Target, an inorganic diphosphatase from Deefgea (possibly one domain of it): MNTIALTSQLAVTCIIEQPRHEAFRVRYDPATGLFKRTEAHSLPHARKFQGDYGWIANSGTPPEPHFDVYVFTDIKHSPGMKVRANIAGMFFKSDGDHKFVAVADDIISAYGILDINLPNLPTKLRENIEGVYPDLYPGESWLNAEQAIAFLNNNLPESGDLN

Starting design, a helical minibinder of 81 residues: MTSEEVVRLVAGAGLATIVAEVATFQFTLFREQGPDSVPEARRLLRRVAKRNGIPYATLYYLVKRERKEVAREYHARVRRR

Folding the sequences together gives this model.
């Protein structure tokens, strides 16, 4: 029997740092183990991103090396909650502070998403995340799911190893 | 300048110099080559970390932080033109 895997899919656990509804930047404070609201404005909130911001759990924990992720979701989450989501792409930034994009199950269901892949997401969602970073400096680009998954797999700590 | 030249340039230098030189070079690679630069950028970081006895994760974080500042200053300068 031959099963053809036509899509690159990778589900990850995302730790929510900055919930959608919070207008101020929330940061994980390692000294207390708590998530603290700051006086700075939240970029994803200001840009009306349809979801939460945080990091990929198995990539590390702030302030240590880790990978940041924007998670499409309509479910209300609190800082520290874990959300399972599928990697759809990433924004390759010229400063190297790349941002992954993931889609939680509630959004997959609500939009009937068959291809969890940034270029093929419903137009509303694609434009929503692209609106968070409307400027493309030289060298910057939005990478598709296959590219993002490859990047993640090649740069995740394998038993604590980071690239 | 090449990645190998950077490795030689920073060999035995102080940590701040190492971080600044690697960050500036990686920013240039990312800006000029985009995602295709990732394997070279990663190899450079590993070589520098190993040669100078710096834990890879420590150098990775310091370089990333510095690279963000390098990029910010570059982009601000370009906008003023």
């Amino acid at each position: 029997m031959n099963t053809i895997a036509l899509t690159s899919q990778l589900a990850v656990t995302c730790i929510i740092e900055q919930p959608r509804h919070e207008a101020f930047r929330v940061r994980y404070d390692p000294a207390t183990g708590l998530f603290k609201r700051t006086e700075a404005h939240s970029l994803p909130h200001a840009r009306k991103f349809q979801g939460d911001y945080g990091w990929i759990a198995n990539s590390g924990t702030p302030p240590e090396p880790h990978f940041d992720v924007y998670v499409f979701t309509d479910i209300k989450h609190s800082p520290g909650m874990k959300v399972r989501a599928n990697i759809a792409g990433m924004f390759f930034k010229s400063d190297g502070d790349h941002k992954f994009v993931a889609v939680a199950d509630d959004i997959i269901s609500a939009y009937g998403i068959l291809d969890i892949n940034l270029p093929n997401l419903p137009t509303k969602l694609r434009e929503n995340i692209e609106g968070v970073y409307p400027d493309l400096y030289p060298g910057e680009s939005w990478l598709n799911a296959e590219q993002a998954i490859a990047f993640l797999n090649n740069n995740l700590p394998e038993s604590g190893d980071l690239n | 300048m090449t990645s190998e030249e950077v490795v030689r340039l920073v060999a035995g230098a102080g940590l701040a110099t190492i971080v600044a030189e690697v960050a500036t070079f990686q920013f240039t690679l990312f800006r000029e080559q985009g995602p295709d630069s990732v394997p070279e950028a990663r190899r450079l970081l590993r070589r520098v970390a190993k040669r100078n006895g710096i834990p890879y994760a420590t150098l990775y974080y310091l370089v990333k932080r510095e690279r963000k500042e390098v990029a910010r200053e570059y982009h601000a300068r370009v906008r003023r033109r």

The site is mostly loops. It includes the target's hydrophobic Phe92, Leu143 and Phe151, an acidic loop from Ser94 to Asp97, and stretches around Pro65, Tyr137 and Asp161. The binder meets it with helices 2, 3 and 4.

All structures and effects on binding here are computed, not measured, and may be mistaken. Each round makes swaps in the binder and compares the result with the baseline, the best design so far.

## Round 1: Position 79

What does reversing a charge with R79D do? The predicted effect is neutral, and the baseline stays. Arg79, on helix 4, forms a salt bridge with target Asp135 and a hydrogen bond with target Tyr137. Aspartate gives up the bridge but keeps a hydrogen bond to Tyr137, which may be enough here.

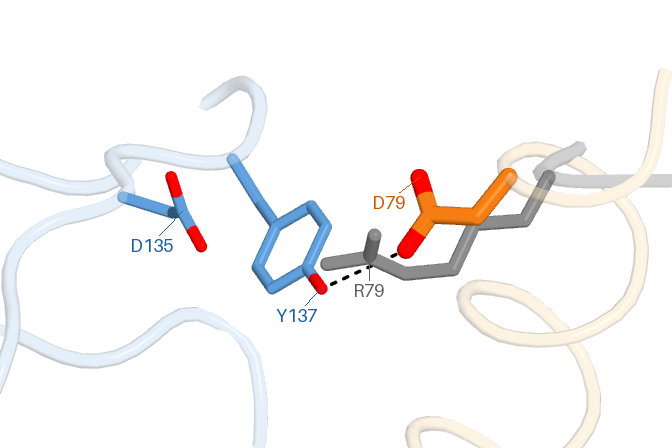
R79D beside target Asp135 and Tyr137, with the old side chain gray, the new one orange and target residues blue. Here and below, any dashes link polar atoms that lie close in one sampled model; some don't hold up in repeat predictions, and the text doesn't count them.

## Round 2: Position 68

How does K68M fare? The prediction shows no real change, so lysine stays. Methionine packs against target Asp95 and Asp97 as Lys68 does, but cannot form its salt bridge with Asp97. A long side chain lying along this loop seems to serve without the charge.

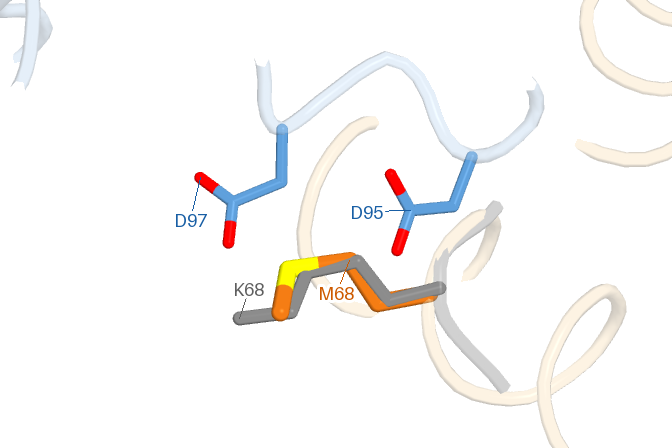
K68M with target Asp95 and Asp97.

## Round 3: Positions 27, 71 and 79

What comes of F27Y, A71E and R79M together? Their predicted effect is negative, and they are dropped. Tyr27 rests on target Ser94 just as phenylalanine does. Replacing the small Ala71 with glutamate adds a hydrogen bond to Ser94 but brings negative charge close to target Asp95 and Glu140. Met79 loses Arg79's links to the target. Repulsion and lost polar contacts could both contribute.

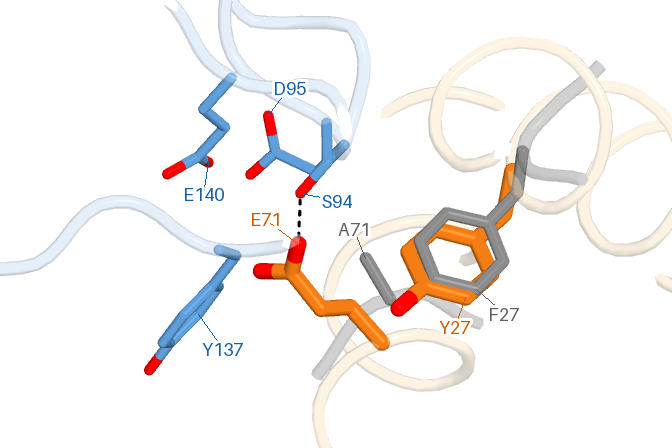
A71E and F27Y with target Ser94, Asp95, Tyr137 and Glu140.

## Round 4: Positions 25, 61 and 79

How about F25H, Y61Q and R79K? The predicted effect is positive, and all three enter the baseline. On helix 4, Tyr61 only grazes target Pro63, whereas glutamine packs against it and hydrogen-bonds to its backbone. Lys79 keeps the bridge to target Asp135 without the bond to Tyr137, and position 25 has no steady contact either way.

Elsewhere, binder Tyr56 settles against target Asp161, and binder His75 gains a hydrogen bond to target Ser94. Gln61 is a plausible contributor, but the credit belongs to the group.

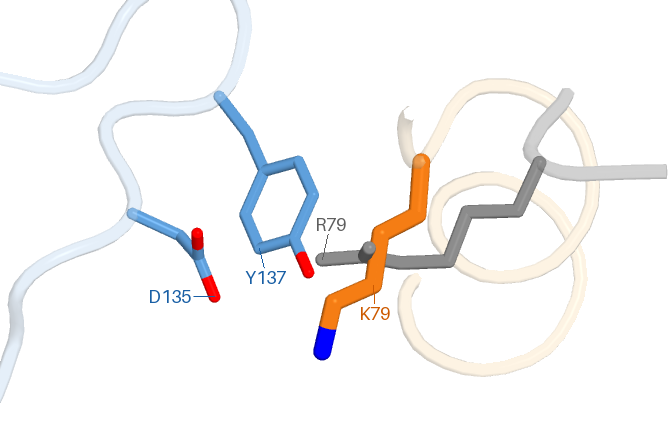
R79K with target Asp135 and Tyr137.

## Round 5: Position 7

Does V7E, on helix 1, make a difference? Its predicted effect is positive, and it is carried forward. Neither valine nor glutamate touches the target steadily, and binder Ala57 even loses its packing on target Pro65. The contacts do not explain this gain.

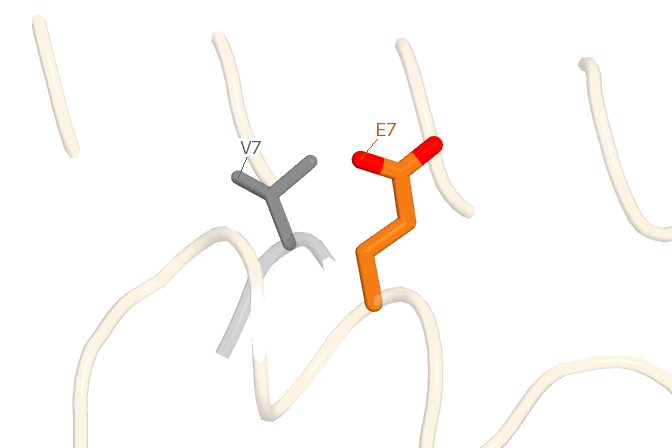
V7E, with no target residue close enough to draw.

## Round 6: Positions 14, 56 and 72

What follows from G14P, Y56E and R72E? The predicted effect is strongly negative, so none is kept. Tyr56, on helix 4, packs on target Asp161 and makes a backbone hydrogen bond with target Asn163. Glu56 does neither, and binder Arg46 also loses its bridge to Asp161. Positions 14 and 72 have no steady contacts before or after. Losing the ring, and adding negative charge against an acidic site, are plausible causes.

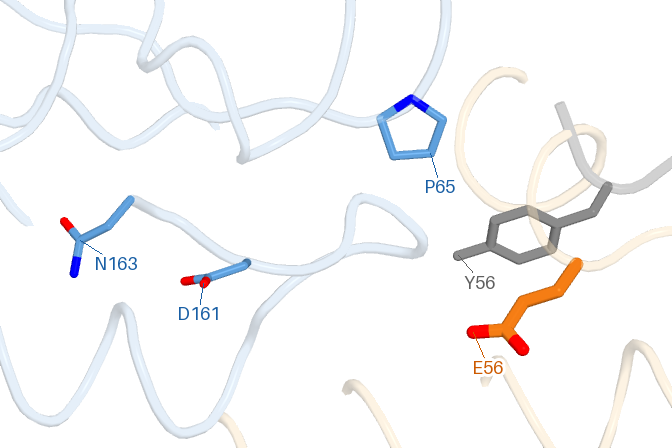
Y56E with target Pro65, Asp161 and Asn163.

## Round 7: Positions 31, 35 and 67

Where do R31E, P35A and R67F lead? To a strongly negative predicted effect, leaving the baseline as it is. In the baseline, Arg31 lies against target Pro138, Pro35 sits on the target's hydrophobic patch of Phe92, Leu143 and Phe151, and Arg67 hydrogen-bonds to the backbone of target Asp95. Phenylalanine's ring cannot donate that bond, and alanine offers the patch less surface. The variant has no reliable modelled placement, so its own contacts are unknown.

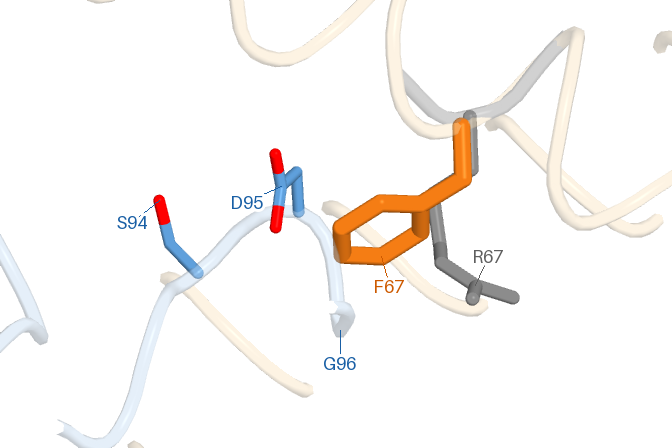
R67F laid onto the earlier design's pose, with target Ser94, Asp95 and Gly96.

## Round 8: Position 56

What does Y56T do alone? The predicted effect is negative, and tyrosine stays. Threonine keeps neither the packing on target Asp161 nor the backbone bond with Asn163. This single swap shows that the position matters in the model, probably because a large ring reaches the target's C-terminal end where a short branched side chain cannot.

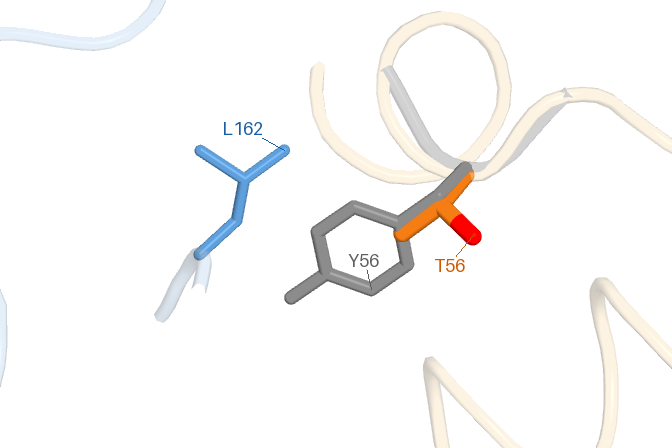
Y56T with target Leu162, the old binder laid onto the new pose.

## Round 9: Positions 33, 36 and 81

And Q33G, D36E and R81Q? Together they have a positive predicted effect and join the baseline. Position 33 is in helix 2, position 36 in helix 3 and position 81 at the binder's tail. None has a steady target contact before or after. They may influence the binder's own shape, but the contacts offer no explanation.

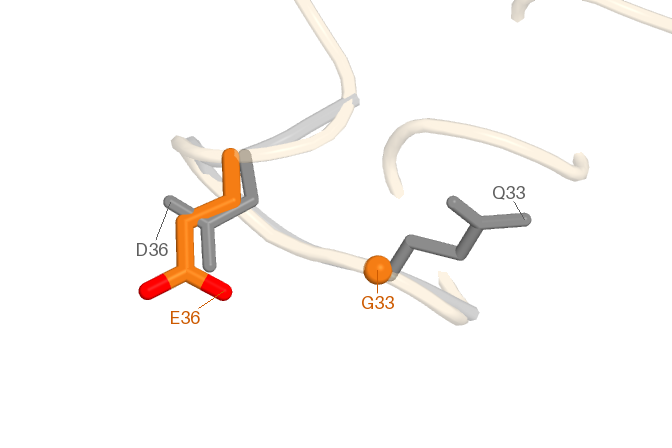
Q33G and D36E, with no target residue near enough to show.

## Round 10: Positions 34, 64 and 71

What happens with G34W, K64Q and A71F? The predicted effect is large and negative, and the swaps are discarded. Gly34, in the loop before helix 3, brushes target Phe92. Lys64 by now only skims target His66 and Asp97, while Ala71 packs on target Asp95. The model cannot place the variant with confidence. Large rings may not fit where glycine and alanine sit so near the target, though no swap is tested alone.

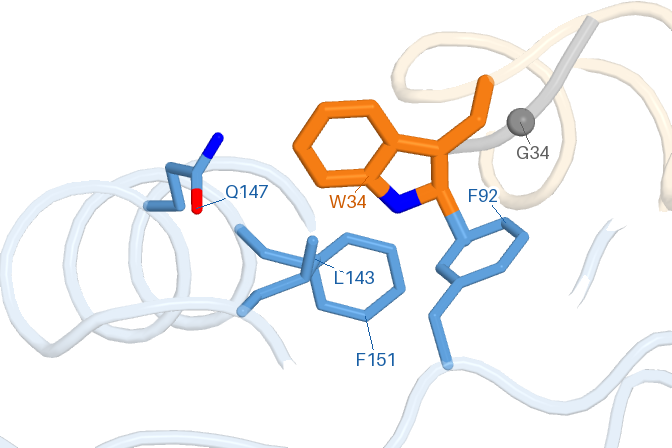
G34W with target Phe92, Leu143, Gln147 and Phe151.

## Round 11: Position 35

How does P35V compare with the baseline? Its predicted effect is strongly negative, so proline remains. Valine still touches target Phe92 and Leu143 but loses Phe151, and the binder shifts. Binder Gln61 gains packing on target Pro65, while binder Phe30 leaves target Gly96, and binder Val38 and Arg42 lose contacts with target Asn155.

Being hydrophobic is apparently not enough here. Proline's ring probably both fits the patch and fixes the backbone of helix 3, which is also consistent with the result for the group containing P35A.

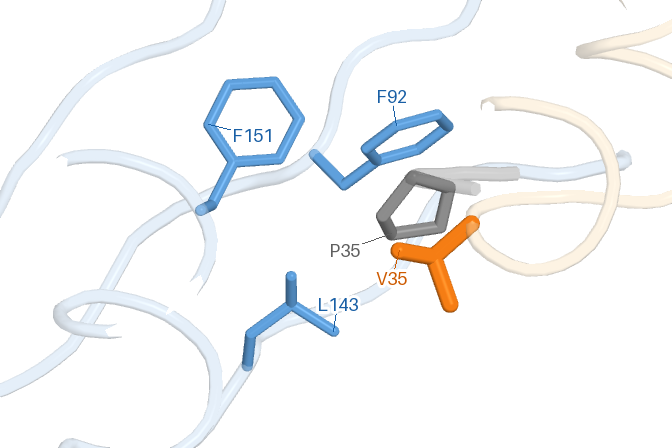
P35V with target Phe92, Leu143 and Phe151.

## Round 12: Positions 30, 34 and 68

What do F30L, G34F and K68E bring? A large negative predicted effect, and the baseline holds. Phe30, on helix 2, spans target Phe92, Ser94 and Gly96, and leucine is smaller and not flat. Gly34 again becomes a ring near Phe92. Glutamate replaces the lysine paired with target Asp97, and although neutral methionine is tolerated there, an acid could be repelled. No dependable pose emerges, so these reasons remain tentative.

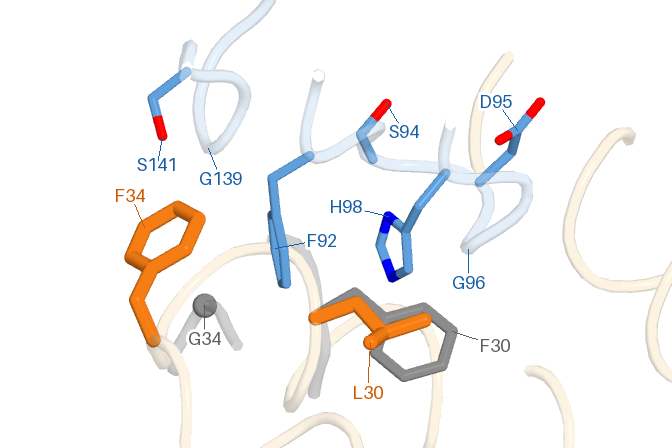
F30L and G34F with target Phe92, Ser94, Asp95, Gly96, His98, Gly139 and Ser141.

## Round 13: Positions 27, 56 and 79

What is the result of F27Y, Y56N and K79L? The predicted effect is negative, and nothing is adopted. Tyr27 preserves the contact with target Ser94. Asn56 gives up tyrosine's packing on target Asp161 and Asn163 and just grazes target Pro65, while Leu79 loses the bridge to target Asp135. New contacts elsewhere, including a bridge from binder Lys64 to target Asp97, do not appear to compensate. The loss at 56 echoes Y56T.

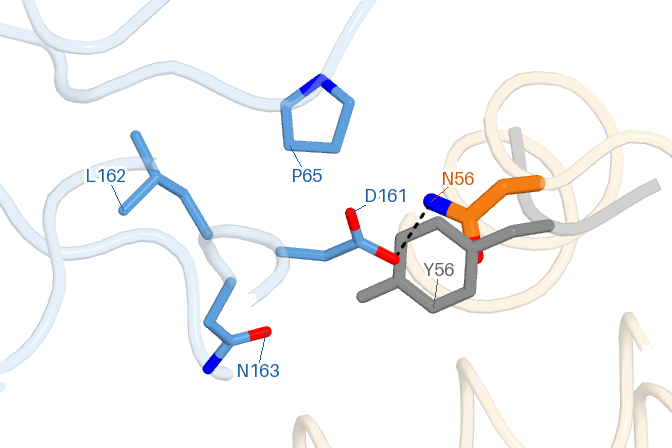
Y56N with target Pro65, Asp161, Leu162 and Asn163.

## Round 14: Positions 31, 61 and 64

How do R31T, Q61D and K64P turn out? Their predicted effect is strongly negative, so the baseline is unchanged. Thr31 packs on target Pro138 as arginine does. The shorter Asp61 loses glutamine's packing and hydrogen bond at target Pro63, and its charged side chain cannot donate such a bond. Pro64 lacks even lysine's faint contacts and may distort helix 4.

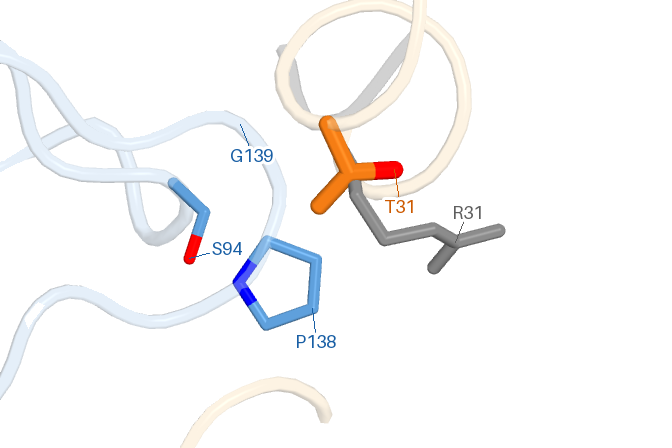
R31T with target Ser94, Pro138 and Gly139.

## Round 15: Positions 27, 67 and 75

What about F27L, R67K and H75L? The predicted effect is negative, and they are set aside. Leu27 keeps target Ser94 and also reaches Tyr137. Lys67 still packs on target Asp95 but lacks arginine's bond to its backbone. Leu75 trades histidine's bond to Ser94 and packing on Tyr137 for packing on target Asp135. Contacts also rearrange elsewhere, but the lost hydrogen bonds suggest that packing alone serves this polar loop less well.

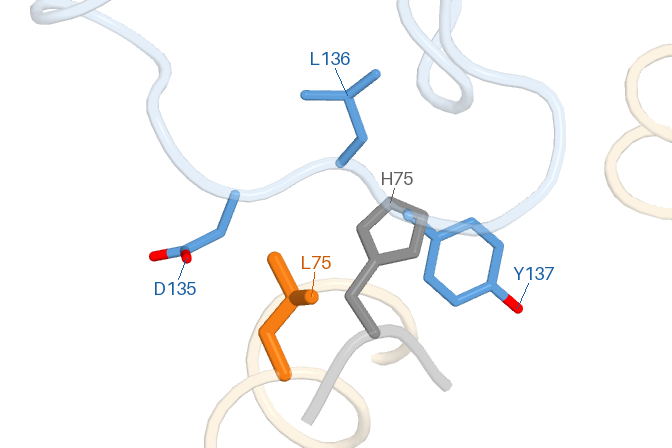
H75L with target Asp135, Leu136 and Tyr137, the old binder laid onto the new pose.

## Round 16: Positions 14, 24 and 66

Do G14P, T24S and E66K shift the prediction? Their predicted effect is neutral, and they are not carried forward. None of these positions contacts the target steadily, before or after. Binder Arg46 loses its bridge to target Asp161 with no evident net cost. Since G14P and that loss also occur in round 6, the decline there more likely involves Y56E or R72E.

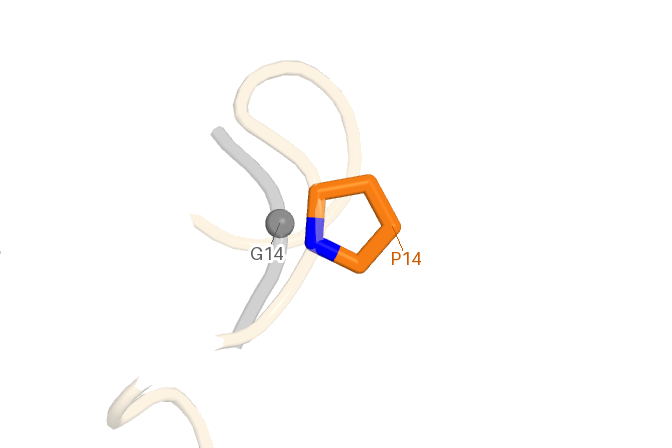
G14P, with no target residue within drawing range.

## Round 17: Positions 24, 28 and 39

What do T24S, T28D and P39R do? The predicted effect is strongly negative, and the baseline stands. Pro39, in helix 3, lightly touches target Asn155, while arginine gains a hydrogen bond to the backbone of target Asn154. Positions 24 and 28 have no steady contacts either way, so the contacts leave the decline unexplained. T24S also appears in the neutral round 16, which points toward T28D or P39R.

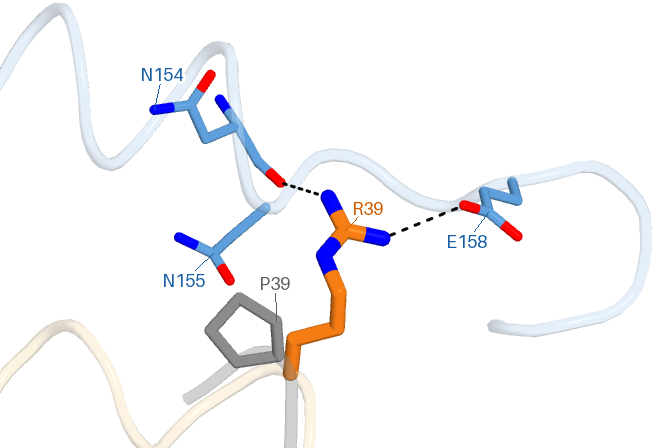
P39R with target Asn154, Asn155 and Glu158.

## The resulting design

The best design overall comes from round 9 and carries V7E, F25H, Q33G, D36E, Y61Q, R79K and R81Q. It is predicted to be far better than the start, with a confidently modelled interface.

Final sequence: MTSEEVERLVAGAGLATIVAEVATHQFTLFREGGPESVPEARRLLRRVAKRNGIPYATLYQLVKRERKEVAREYHARVKRQ

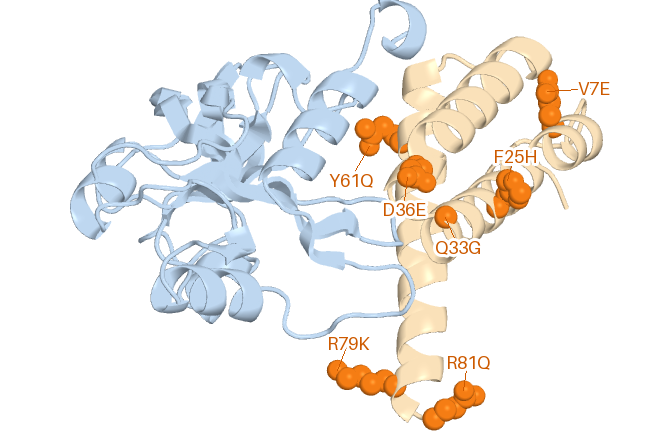
The final complex, with the target pale blue, the binder pale orange and side chains that differ from the start as orange spheres.

## What this target wants

The predictions favor a close fit on the target's Phe92, Leu143 and Phe151, supplied by binder Pro35 with Phe30 and Val38 alongside. Single swaps give the firmest support to proline at 35 and tyrosine at 56, the latter lying against target Asp161 and Asn163.

Around that patch, they favor hydrogen-bond donors: binder Gln61 for the backbone of target Pro63, Arg67 for that of Asp95, His75 for Ser94, and Arg42 for the backbone of Asn155. Position 68 accepts a long side chain, positive or neutral, and position 79 seems to suit a polar one that reaches target Asp135 or Tyr137. Swaps away from the interface can also help, for reasons the contacts do not reveal.

The predictions disfavor replacing Pro35 or shrinking Tyr56. Less certainly, since these swaps come in groups, they disfavor bulky rings at 34 and 71, acids at 56, 61, 68 and 71, and proline within helix 4.